Reshaping a minibinder against Hfq

The starting design is an 89-residue helical minibinder, and in the prediction it has no settled way of sitting on its target, the bacterial RNA-binding protein Hfq. Every statement about binding below traces back to a predicted interface, so structures and outcomes alike are computed, not measured.

Target sequence: MSNQASVQDEFLQALLKGKTPASVYLINGIRLSGQVASFDSYVVLLESPSGHQMVFKHAISTVMPSTGERAPRSLPNAEDNRARTSRA

Starting binder sequence: GPVVLSERERRFLEESVGALRLMYKFLRAGREREFLEIAESFVRIQASYGMSLRELKMFLAGLRYARRKRDEEFDPEEARRAMLEALRQ

Each mutant is made from the best design so far, called the template, and is compared with it. Edits are always to the binder.

We begin with I45M in helix 2, where the isoleucine has no dependable contacts to describe. The mutant is predicted to bind worse and is set aside. Its placement is also uncertain, so the contacts cannot say why a flexible side chain does less well than a branched one.

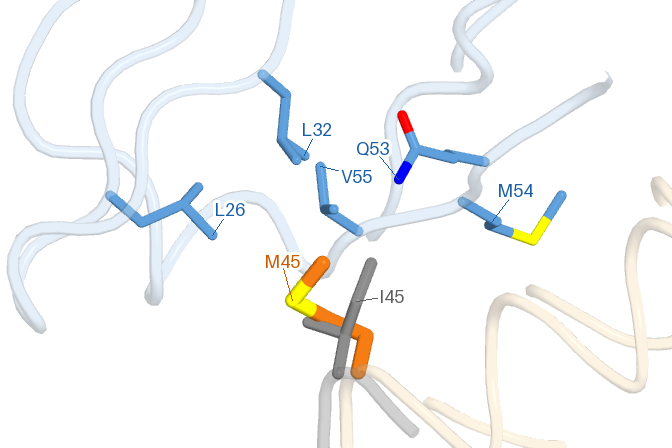
I45M near target L26, L32, Q53, M54 and V55, with the old side chain gray, the new one orange and target residues blue. Dashes in these pictures mark polar contacts in a single prediction; the text goes by what most predictions agree on, which may be fewer bonds.

E15L replaces a charged residue of helix 1, likewise without known partners, with a hydrophobic one. The modelled interaction gets weaker, and the template stays. No definite docking emerges to explain the loss.

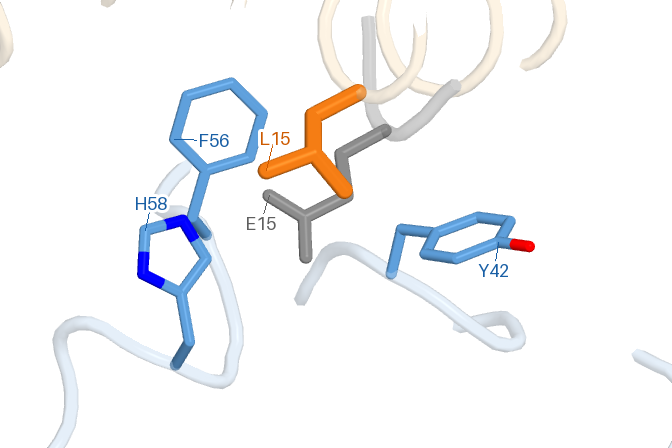
E15L with target Y42, F56 and H58.

I38E makes the opposite kind of exchange in helix 2, at an isoleucine whose contacts are undefined. Predicted binding is worse, so the edit is dropped. A charge may be unwelcome in a hydrophobic spot, but with the binder still unplaced that is a guess.

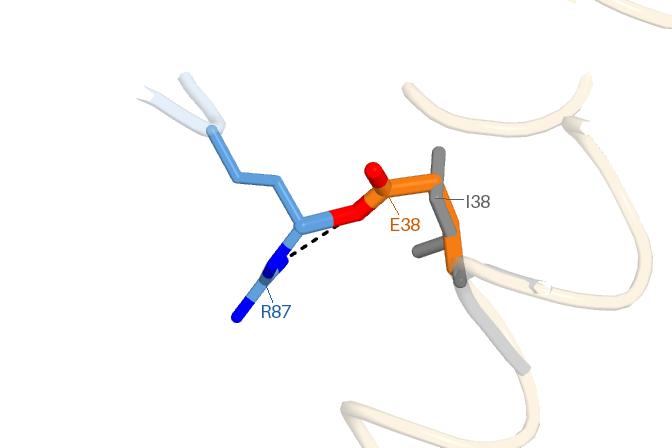
I38E with target R87, the old binder laid onto the new pose.

L13M swaps one hydrophobic side chain for another in helix 1, again with no established contact to lose. The modelled interaction is about the same, and the leucine stays. The methionine finds no lasting partner on Hfq, which may be why it matters little.

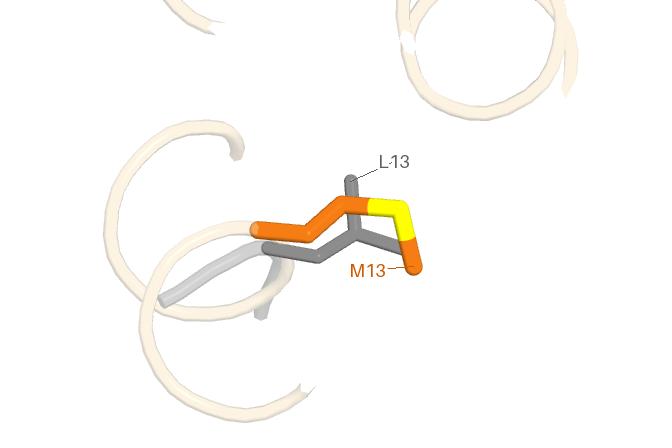
L13M, with no target residue close enough to be drawn.

Q46Y puts an aromatic ring in helix 2, in place of a glutamine with no assignable partner. Predicted binding hardly moves. The binder's position remains unresolved, and the edit is not kept.

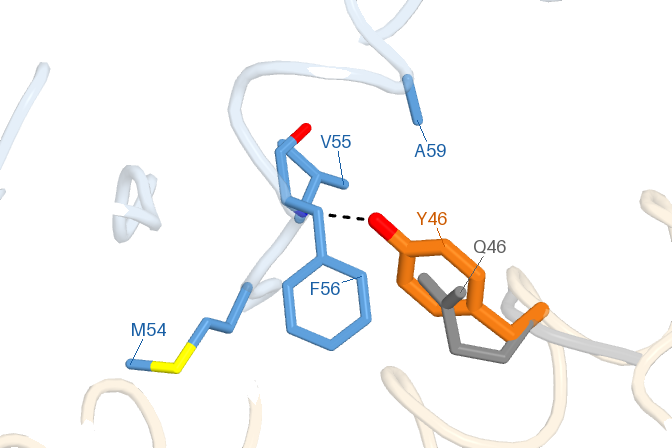
Q46Y with target M54, V55, F56 and A59.

G18K and I45A come together, adding a long positive side chain to helix 1 and trimming helix 2, at positions with no reliable contacts. This mutant is predicted to bind worse and is discarded. It has no clear docking either, and the two effects cannot be separated.

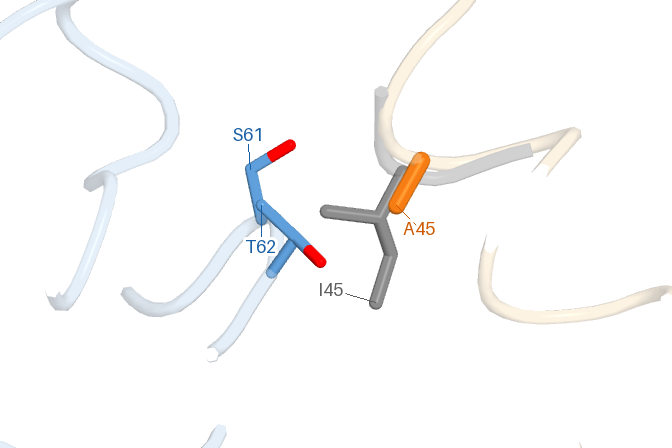
I45A with target S61 and T62, the old binder laid onto the new pose.

G18S gives the same glycine, still without defined partners, a small hydroxyl side chain. The modelled interaction gets stronger, and this mutant becomes the template. The binder now takes a definite position, with its S18 hydrogen bonding to target D40 and resting against target Y42. A short hydrogen bond donor suits that carboxylate, and replacing glycine probably steadies the helix too.

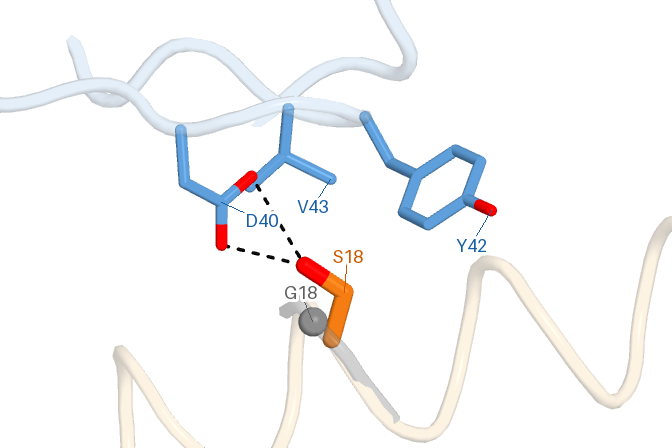
G18S with target D40, Y42 and V43.

E15A shortens a glutamate that now lies against target Y42 and F56 and hydrogen bonds to target H58. Predicted binding is essentially unchanged, so the glutamate stays. Alanine still touches both rings but loses the bond. Binder S18 also loses its bond to target D40, while binder L22 and M23 leave target S38 and M54, respectively. The contacts do not explain why these losses cost so little.

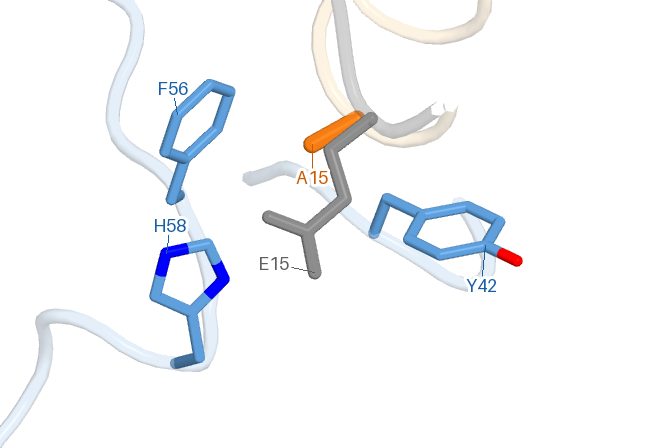
E15A with target Y42, F56 and H58.

L22I moves the branch point of a helix 1 side chain that touches target S38 and M54. The mutant is predicted to bind better and is carried forward. Isoleucine keeps the contact with target M54 and meets target D40 in place of S38. Since the chemistry is nearly identical, the gain probably comes from shape.

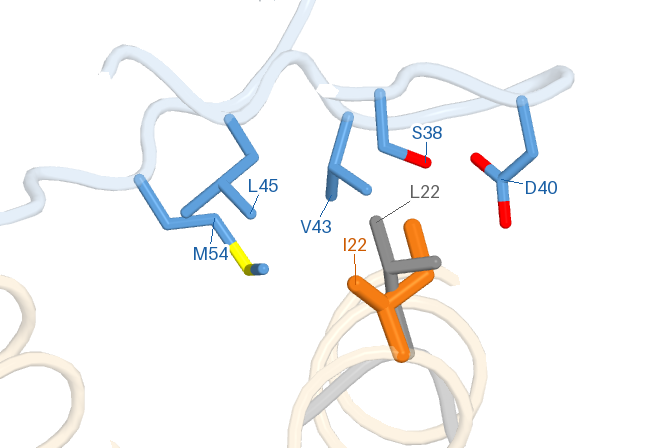
L22I with target S38, D40, V43, L45 and M54.

Y49L replaces a helix 2 tyrosine that contacts target L26, I27, N28 and A59 and hydrogen bonds to the backbone of that alanine. The modelled interaction gets much stronger, giving a new template. Leucine touches just target N28, and binder S41 loses its contact with target Q53, so added contacts cannot be the reason. Perhaps the bulky ring keeps the helix from seating comfortably beside this target loop.

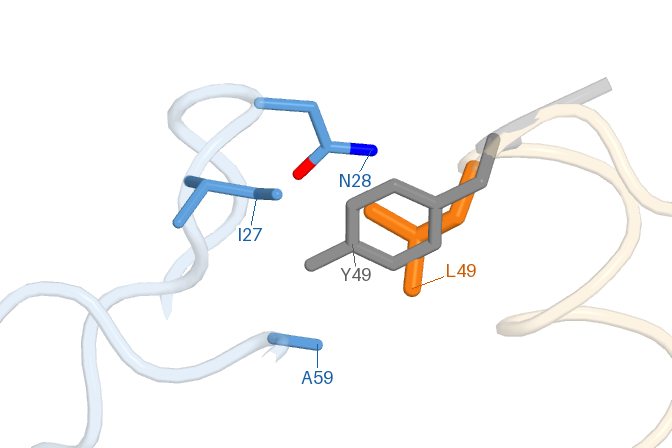
Y49L with target I27, N28 and A59, the old binder laid onto the new pose.

I22E places a carboxylate where isoleucine touches target D40 and M54. Binding is predicted to be worse, and isoleucine is retained. The glutamate gives up the methionine contact and sits near the negative charge of target D40, so repulsion and lost hydrophobic packing are the likely causes.

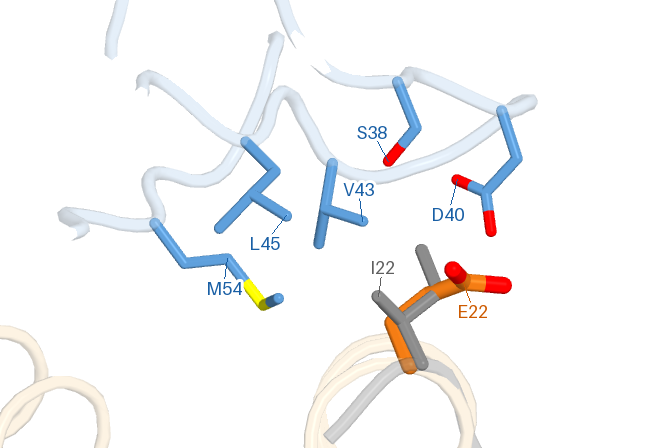
I22E with target S38, D40, V43, L45 and M54.

E15A is tried on the present template, where the glutamate still touches target Y42 and F56 and bonds to target H58. The modelled interaction holds about level, and the edit is not adopted. Alanine keeps the ring contacts without the bond. Binder S18 gains target V43 and binder A19 gains target M54, while binder M23 and I38 leave that methionine and binder E14 loses its hydrogen bond to target Y42. The gains and losses plausibly cancel.

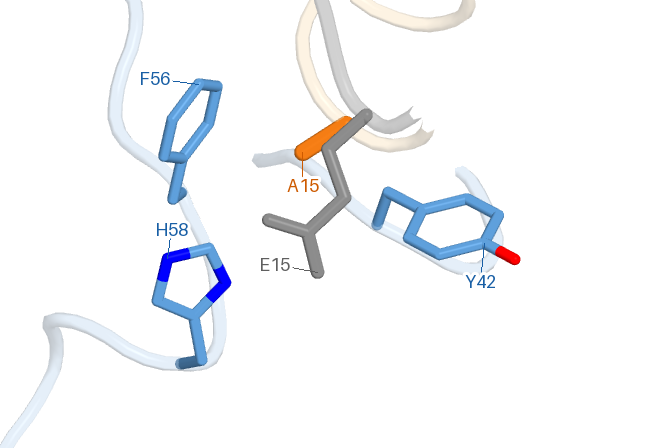
E15A beside target Y42, F56 and H58.

F12L and R31M are made together. The phenylalanine, in helix 1, leans on target F56, while the arginine, in a loop, only grazes target H52. The modelled interaction weakens, and neither edit is kept. Leucine still reaches target F56, and methionine makes no consistent contact. Losing a ring-to-ring pairing could be responsible, but so could the loop change.

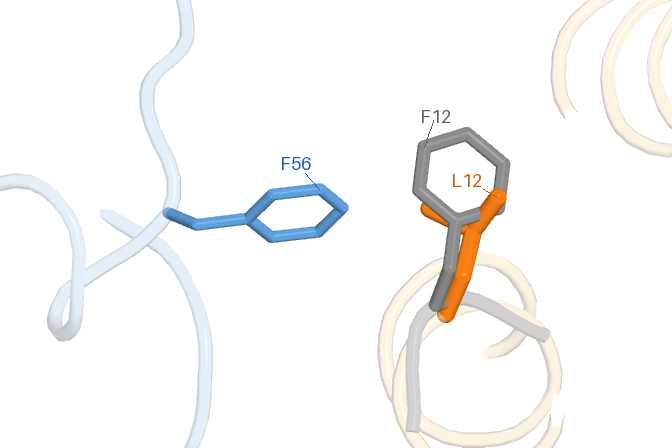
F12L with target F56.

E15A is next paired with F42A. The glutamate has its familiar contacts with target Y42, F56 and H58, and binder F42, in helix 2, lies against target M54 and F56. The pair is predicted to bind better, and both edits enter the template. Binder A15 touches target F56, and binder A42 touches target M54. Binder S18 and A19 again gain target V43 and M54, and binder E37 forms a hydrogen bond to target H52. Binder E14 loses its bond to target Y42, and binder I45 leaves target V55. Because E15A alone makes little difference on the same template, the gain appears to need F42A, whether by itself or in combination. Smaller side chains may let both helices settle over the target's strands.

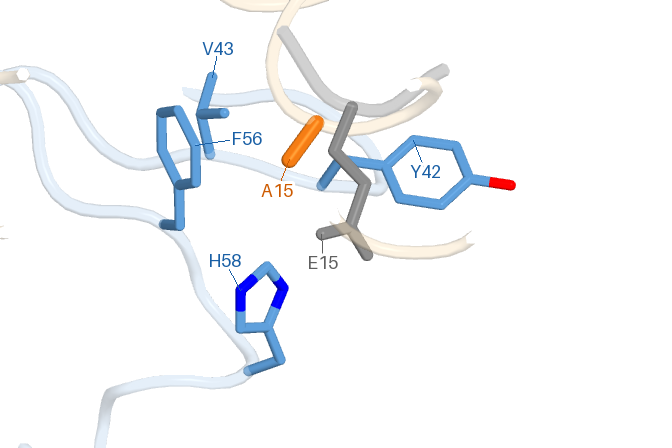
E15A with target Y42, V43, F56 and H58.

A19V and Q46Y enlarge a helix 1 alanine touching target M54 and a helix 2 glutamine touching target F56. Predicted binding is far worse, and the template stands. The binder no longer has a dependable placement, which suggests crowding at the center of the interface. Q46Y made little difference earlier, but in a design that was already unplaced, so neither edit can be singled out.

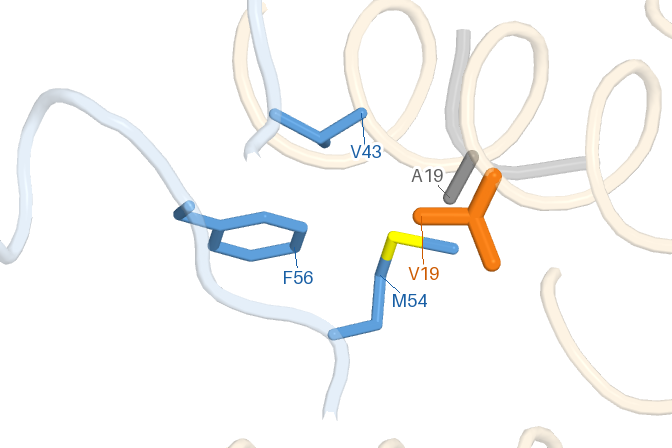
A19V with target V43, M54 and F56.

D75S removes a charge from a binder loop position that has no regular contact with Hfq. The modelled interaction is much as before, and the aspartate stays. Serine does not engage the target either, which probably accounts for the indifference.

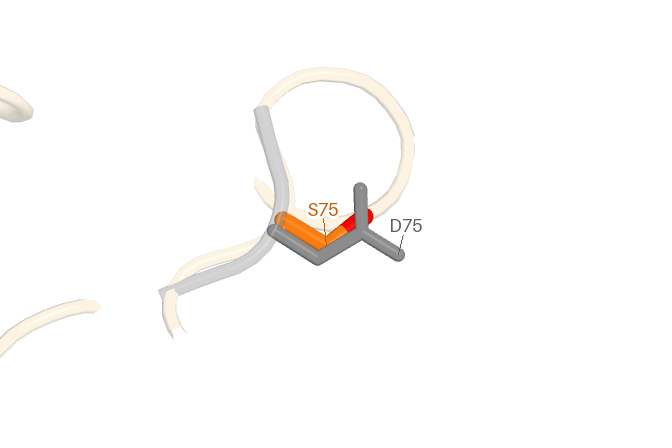
D75S, with no target residue near enough to be drawn.

The best design carries E15A, G18S, L22I, F42A and Y49L. It has a well-defined modelled interface and is predicted to bind far better than the start.

Final binder sequence: GPVVLSERERRFLEASVSALRIMYKFLRAGREREFLEIAESAVRIQASLGMSLRELKMFLAGLRYARRKRDEEFDPEEARRAMLEALRQ

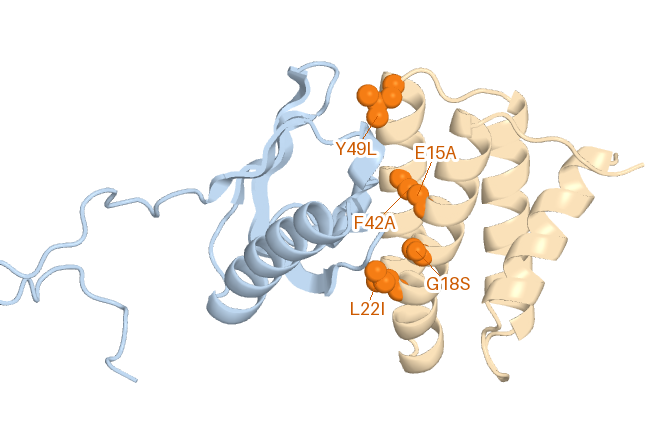
The whole final complex, with Hfq pale blue, the binder pale orange and side chains that differ from the start as orange spheres.

The predictions favor two helices laid over the Hfq strands around target M54 and F56. Small residues suit the center, where binder A15 meets target F56 and binder A19 and A42 meet target M54. Larger side chains surround them. Binder I22 and I38 also contact target M54, binder F26 and I38 cover target L45 and H52, and binder F12 and Q46 lie against target F56. At binder position 49, beside target I27 and N28, leucine is strongly favored over tyrosine.

Polar side chains complete the modelled interface. Binder S18 hydrogen bonds to target D40, binder E37 to target H52, binder S41 to the backbone of target M54, and binder S48 to target N28, although only position 18 is tested by an edit. The predictions argue against a negative charge at binder position 22, next to target D40, and against enlarging binder positions 19 and 46 together. What they favor overall is a low, hydrophobic center bordered by well-placed hydrogen bonds.